Student: The target is a GGDEF domain-containing protein from Bacteria candidate phyla.

Target sequence: MIDFMEPGTGVFAEDAFRHLLTREALRATRYQDFFSICLVKPDSAAETRMAEEGTRQVISRKIAEFLRSTDMVARVEDGIAVLLLHTEGVDALRVAERIRAHIEQVAFPGDPGASPRQITLSVGGVSFPRDGYNDVVLLSRAQAHLDEASRRGGNQVVYASESRR

Starting minibinder: DEEAEKLKDKLVELLSSGKASDEEIGEALKDLIKFYYKNGDFEAALFYLYMAMSSEYGFGLPEASEEIKEIIKKLLEREQ

Backbone model:
Amino acid sequence: MIDFMEPGTGVFAEDAFRHLLTREALRATRYQDFFSICLVKPDSAAETRMAEEGTRQVISRKIAEFLRSTDMVARVEDGIAVLLLHTEGVDALRVAERIRAHIEQVAFPGDPGASPRQITLSVGGVSFPRDGYNDVVLLSRAQAHLDEASRRGGNQVVYASESRR
Amino acid sequence: DEEAEKLKDKLVELLSSGKASDEEIGEALKDLIKFYYKNGDFEAALFYLYMAMSSEYGFGLPEASEEIKEIIKKLLEREQ
Repeated sequence: MIDFMEPGTGVFAEDAFRHLLTREALRATRYQDFFSICLVKPDSAAETRMAEEGTRQVISRKIAEFLRSTDMVARVEDGIAVLLLHTEGVDALRVAERIRAHIEQVAFPGDPGASPRQITLSVGGVSFPRDGYNDVVLLSRAQAHLDEASRRGGNQVVYASESRR
Repeated sequence: DEEAEKLKDKLVELLSSGKASDEEIGEALKDLIKFYYKNGDFEAALFYLYMAMSSEYGFGLPEASEEIKEIIKKLLEREQ
């Protein structure tokens, strides 16, 4: 059996996620379905790569517990991707905001002897087909929105500007 | 509808090949927009219009026939 998930997390590996996203875009094209992608990253850099990966894994797991069984959470290069099936527009924005708010309220363990720490998220969202016709365009634009959220000071969602058209 | 399925098969095949030109994809999208518009399925027509508009140059929509341009105008007016 090919393992498309990170061990013990229920989170998809990036290659598996990209394959599934390509297939979903083709399926949605045929059936005139909508879906959304959110790219998520912590606003604070961890002190080491190991600590950064550990933080990502905890965040990913908490997001996965929060979502519907039809939604997917995946690891991407420096963050987390969330695929929301049958979800677009205001509904997708609402879910993205709930993710951001939920993680903000989690008390993360600090160093031994330190107070628990708070982690905030930047989130960039897009919806198929308005923001892209395939996975490459969708992920590129989601990344641009994520970068904008970080540039604005973090702890916020930047969603598809196409919704204003 | 057998015609609708043929048109969707063509678009999906072009998108999945990784080798189709923007022109080929654009023609397939315009065929679907026109088909669904003329059959009164404006939601399906809008879906493929949004898909076409998501590309940098709209898959050739600015260079479309006057018939297609009028269809696009009417679809966008419905969205408002």

Tutor: All structures and outcomes here are computed predictions, unverified by measurement.

Student: What do you predict L15D with F47H does to complex formation?

Tutor: It is predicted to be strongly disfavoured. The binder's Phe47 nestles among target Thr29, Gln32, Asp33, Phe34, Phe128 and Pro129, while its Leu15 grazes the target. With both made more polar, no reliable binding arrangement emerges, plausibly because hydrophobic contact is lost.

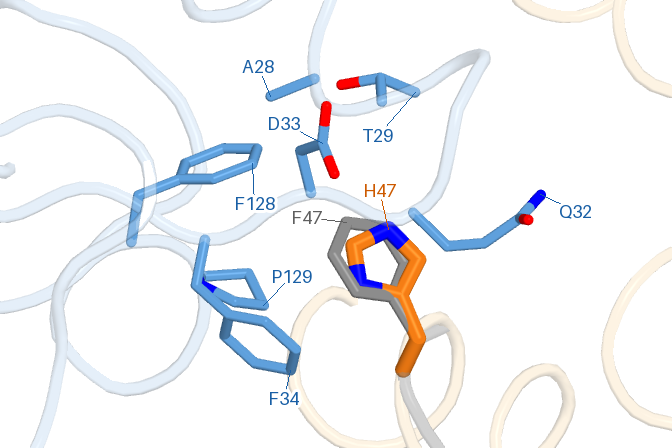
F47H overlaid on the earlier pose near target Phe34, Phe128 and Pro129, with the old side chain gray, the new one orange and target residues blue. Dashes in these pictures mark polar contacts in a single prediction; only those that persist from model to model count as bonds in the text.

Student: Is the candidate with Y50W and F59L a poorer binder than the start?

Tutor: No, it is predicted to be about equivalent, so the start stays. Binder Trp50 lies against target Arg130 without the tyrosine's hydrogen bond, and binder Leu59 touches target Tyr133 as the phenylalanine does. Binder Leu15 also gains contact with target Thr29. Preserved packing may be enough here.

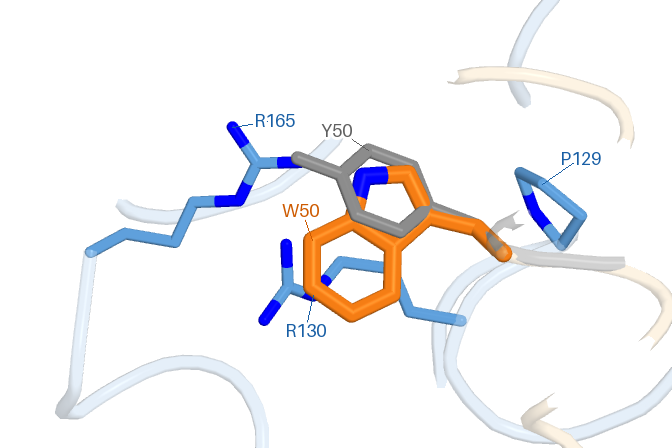
Y50W beside target Pro129, Arg130 and Arg165.

Student: Assess whether S16L with F47M damages binding.

Tutor: It does; predicted binding suffers greatly. Binder Ser16 originally rests against target Leu26, but this candidate cannot be placed with confidence. Leucine may crowd that spot, or flexible methionine may substitute poorly for the binder's Phe47 ring.

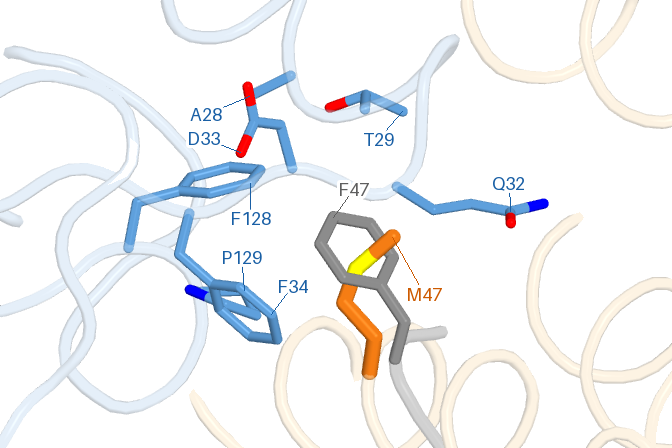
F47M among target Thr29, Phe34, Phe128 and Pro129.

Student: Do D9Q and F59Q make a better binder?

Tutor: No, a worse one is predicted. Binder Asp9's salt bridge to target Arg30 becomes a hydrogen bond, and binder Gln59 loses steady contact with target Tyr133. The binder's Met51 also leaves target Phe128, and its Ser54 switches its hydrogen bond from the backbone of target Tyr133 to that of Pro129. Either change could be responsible.

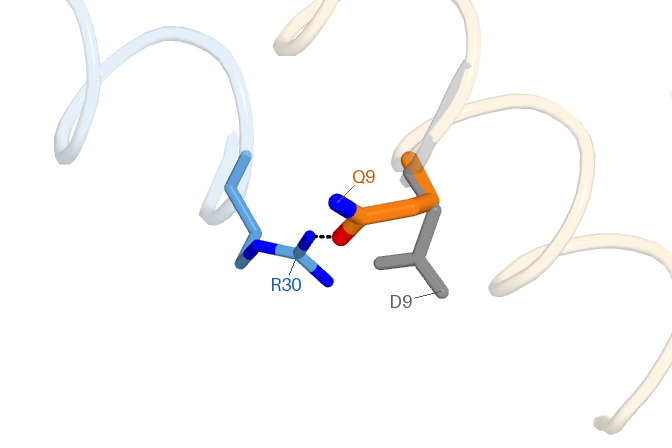
D9Q beside target Arg30.

Student: What's L15H with F47M likely to do to binding?

Tutor: Likely diminish it sharply, leaving no dependable pose. Binder Leu15 only brushes target Leu26, Thr29 and Tyr133, so suspicion falls on losing the binder's Phe47 ring again, though histidine may contribute.

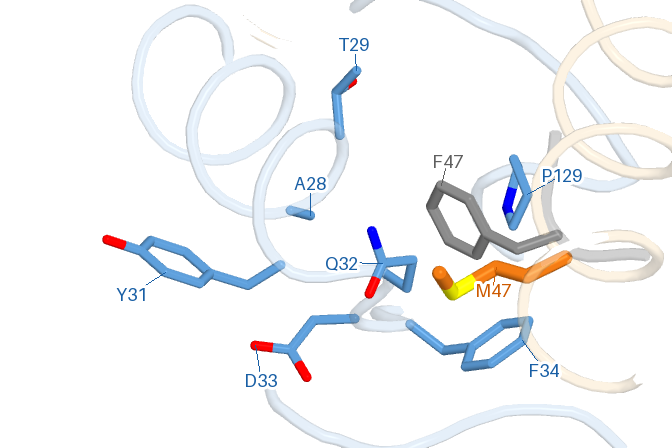
F47M overlaid on the earlier pose near target Thr29, Phe34 and Pro129.

Student: Predict the effect of Y36P and Y48F on complex formation.

Tutor: It is predicted to be heavily disfavoured, with no trustworthy placement. Binder Tyr48 hydrogen-bonds to target Gln32 and the backbone of target Thr29, and phenylalanine lacks the hydroxyl for this. Binder Tyr36 hardly reaches the target, but proline there could disrupt the second helix.

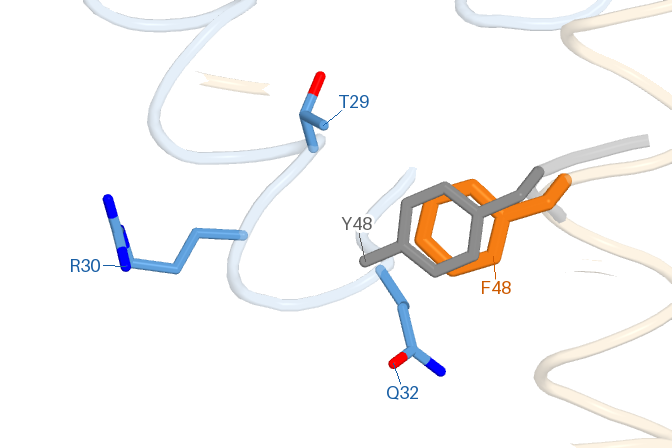
Y48F beside target Thr29, Arg30 and Gln32.

Student: Is the candidate with F47D and E79D a poorer binder than the start?

Tutor: Yes, a far poorer one is predicted, and its pose is uncertain. Binder Glu79 starts with a salt bridge to target Arg130, and aspartate keeps that charge. The likelier problem is burying a charge in place of the binder's Phe47.

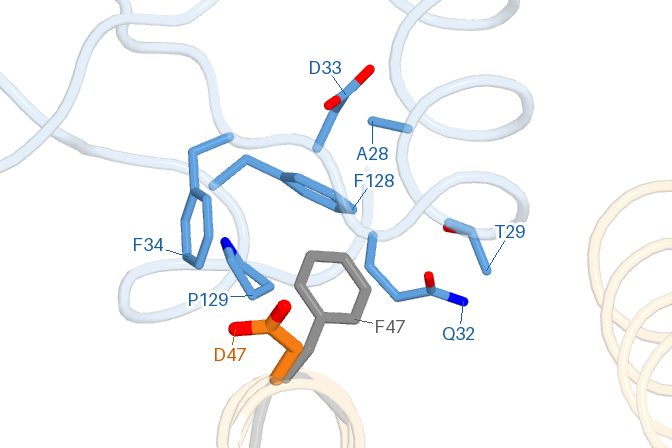
F47D overlaid on the earlier pose near target Asp33, Phe34 and Phe128.

Student: Assess whether K8I with S16A damages binding.

Tutor: It doesn't; predicted binding improves, and both changes enter the best design so far. In the binder's first helix, Ile8 contacts target Arg30 and Ala16 contacts target Leu26, as their predecessors do. Those contacts don't explain the gain, but removing a positive charge near arginine, or a hydroxyl near leucine, could help.

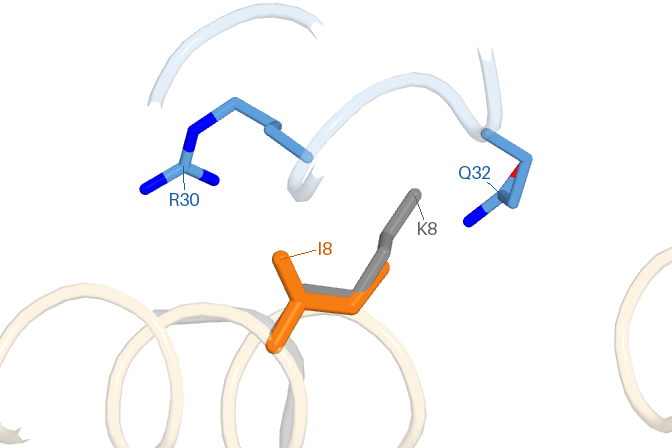
K8I beside target Arg30 and Gln32.

Student: Do Y50D and M51I make this a better binder?

Tutor: No, a much worse one is expected, with no convincing fit. Binder Tyr50 lies along target Arg130, and binder Met51 reaches target Thr29, Phe128, Pro129 and Tyr133. Aspartate lacks the ring's broad surface, and branched isoleucine may not fit where methionine does.

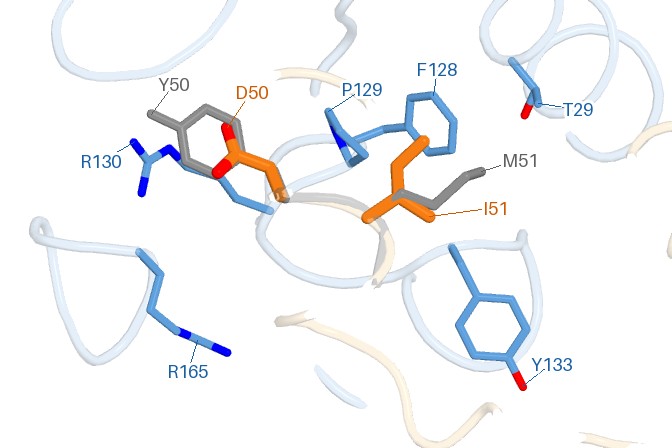
M51I and Y50D overlaid on the earlier pose near target Phe128, Arg130 and Tyr133.

Student: What are Y36M and F59Y likely to do to binding?

Tutor: Likely diminish it greatly. Binder Tyr59 still meets target Tyr133, while binder Met36 gives up a faint contact with target Gln32. The binder's Ser54 loses its hydrogen bond to the backbone of target Tyr133. These modest shifts don't explain so large a drop.

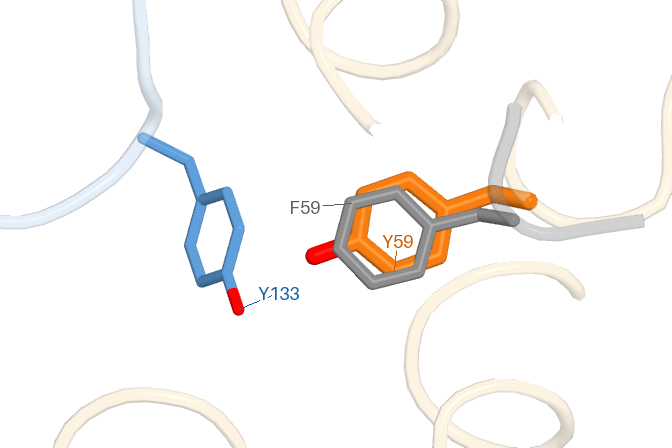
F59Y beside target Tyr133.

Student: Predict how D9E and Y50S affect complex formation.

Tutor: It is predicted to be strongly disfavoured, and the binder has no clear placement. Its Glu9 keeps the charge that pairs with target Arg30, though on a longer side chain. Its Ser50 is probably too small to cover target Arg130 as tyrosine does.

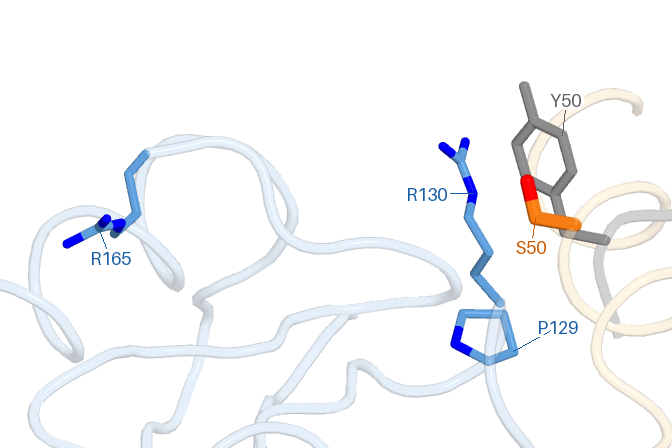
Y50S beside target Pro129, Arg130 and Arg165.

Student: Is the candidate with F47Y and Y50E a poorer binder than the best design so far?

Tutor: Yes, far poorer in the prediction, with no reliable pose. Binder Tyr47 keeps a ring but may force a hydroxyl into a snug site. Binder Glu50 offers target Arg130 an opposite charge, but may not replace the tyrosine's packing.

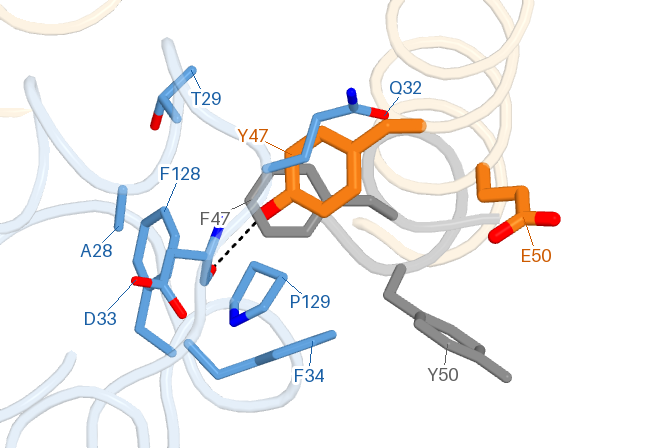
F47Y and Y50E with target Gln32, Phe34, Phe128 and Pro129.

Student: Assess whether I8A with A16S damages binding.

Tutor: It does; modelled binding suffers. The two positions still touch target Arg30 and Leu26 respectively, and binder Val12 gains contact with that leucine. Alanine may offer too little surface at binder position 8, or serine may be too polar at 16.

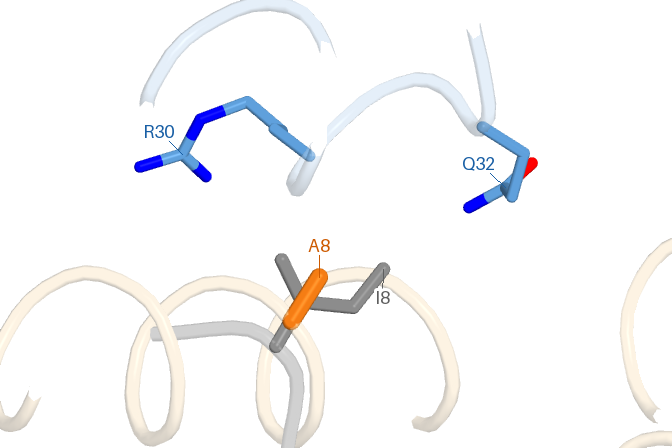
I8A beside target Arg30 and Gln32.

Student: Do F47E and Y48N make a better binder?

Tutor: No, a far worse one is predicted, without a credible complex. The binder's third helix loses adjacent rings that engage target Thr29 and Gln32. The smaller polar replacements probably reproduce neither their packing nor the tyrosine's hydrogen bonds.

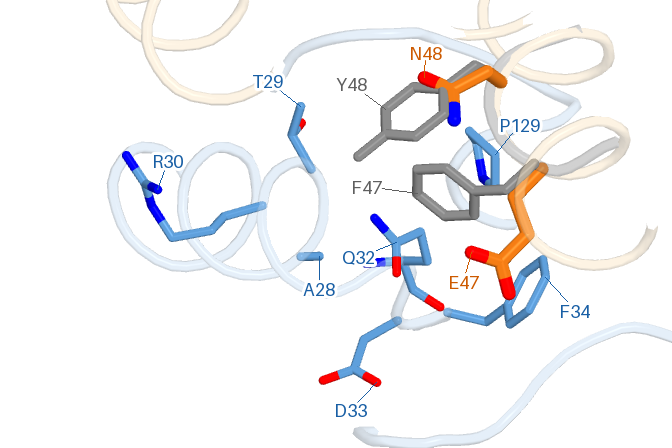
F47E and Y48N overlaid on the earlier pose near target Thr29, Gln32 and Phe34.

Student: What's S55N with E79D likely to do to binding?

Tutor: Likely enhance it, and both changes carry forward. In a binder loop, Asn55 reaches target Tyr133, whereas the preceding design's serine has no steady contact. In the fourth helix, binder Asp79 forms a salt bridge with target Arg130, which that design's glutamate only skims. Either gain may outweigh binder Ser54's lost hydrogen bond to the target Tyr133 backbone.

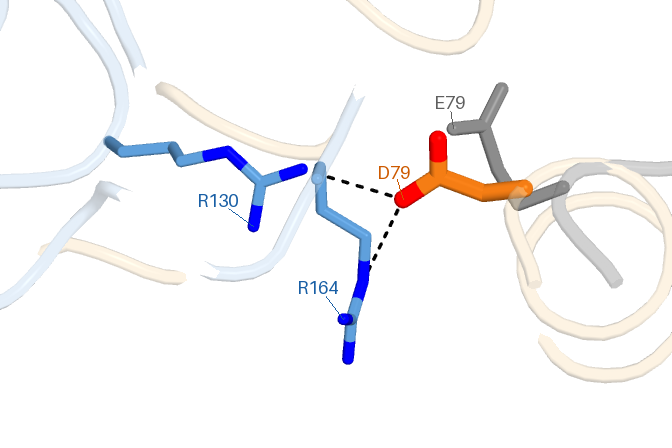
E79D beside target Arg130 and Arg164.

Student: Predict the effect of D9N and D79N on complex formation.

Tutor: It is predicted to be greatly disfavoured. Both salt bridges disappear: binder Asn9 only hydrogen-bonds to target Arg30, and binder Asn79 scarcely reaches target Arg130. Asparagine is about aspartate's size, so charge appears to matter at one or both positions.

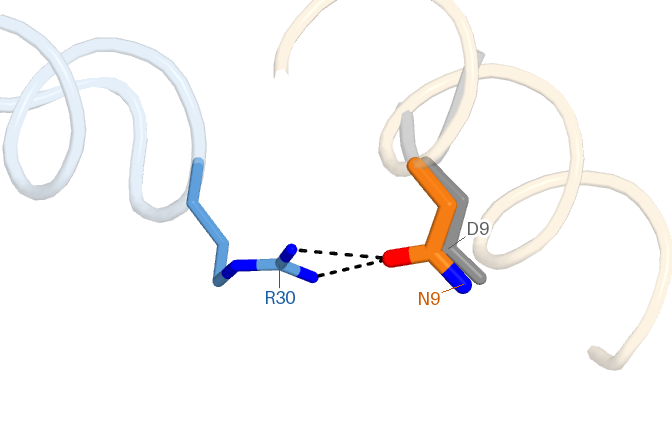
D9N beside target Arg30.

Student: Is the candidate with D9N and Y48I a poorer binder than the best design so far?

Tutor: Yes, a much poorer one is predicted, and its placement is uncertain. The binder loses both the charge facing target Arg30 and the tyrosine that hydrogen-bonds to target Thr29 and Gln32. Either loss could matter.

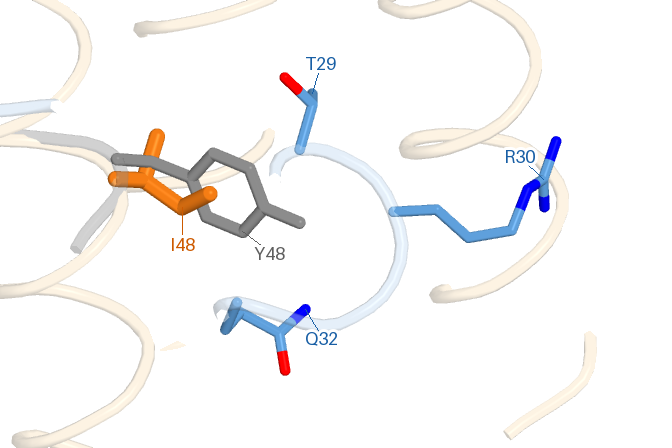
Y48I overlaid on the earlier pose near target Thr29, Arg30 and Gln32.

Student: Which design is best overall?

Tutor: The one carrying K8I, S16A, S55N and E79D, which has a confidently modelled interface and is predicted to bind better than the start.

Final sequence: DEEAEKLIDKLVELLASGKASDEEIGEALKDLIKFYYKNGDFEAALFYLYMAMSNEYGFGLPEASEEIKEIIKKLLERDQ

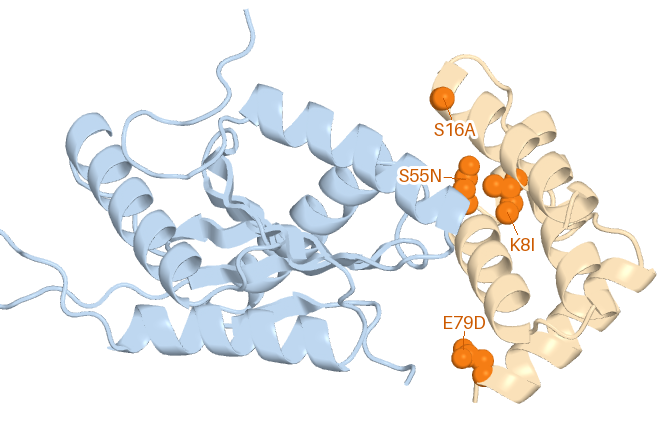
The final complex, with the target pale blue, the binder pale orange and the side chains from K8I, S16A, S55N and E79D as orange spheres.

Student: What does this target want from a binder?

Tutor: The predictions favour a third-helix core on the binder: Phe47 and Met51 for hydrophobic packing around target Phe128 and Pro129, Tyr48 for hydrogen bonds to target Thr29 and Gln32, and a large ring at 50 against target Arg130. They favour aspartates at binder positions 9 and 79, facing target Arg30 and Arg130. Around these, they favour nonpolar Ile8 and small Ala16 on the binder, with its Asn55 and a hydrophobic phenylalanine, or perhaps leucine, at 59 against target Tyr133.

They argue against replacing the binder's Phe47 or Tyr48, putting small or acidic residues at 50, adding polarity at 59, or neutralizing both aspartates. Because the changes come in pairs, each single-position preference remains an inference.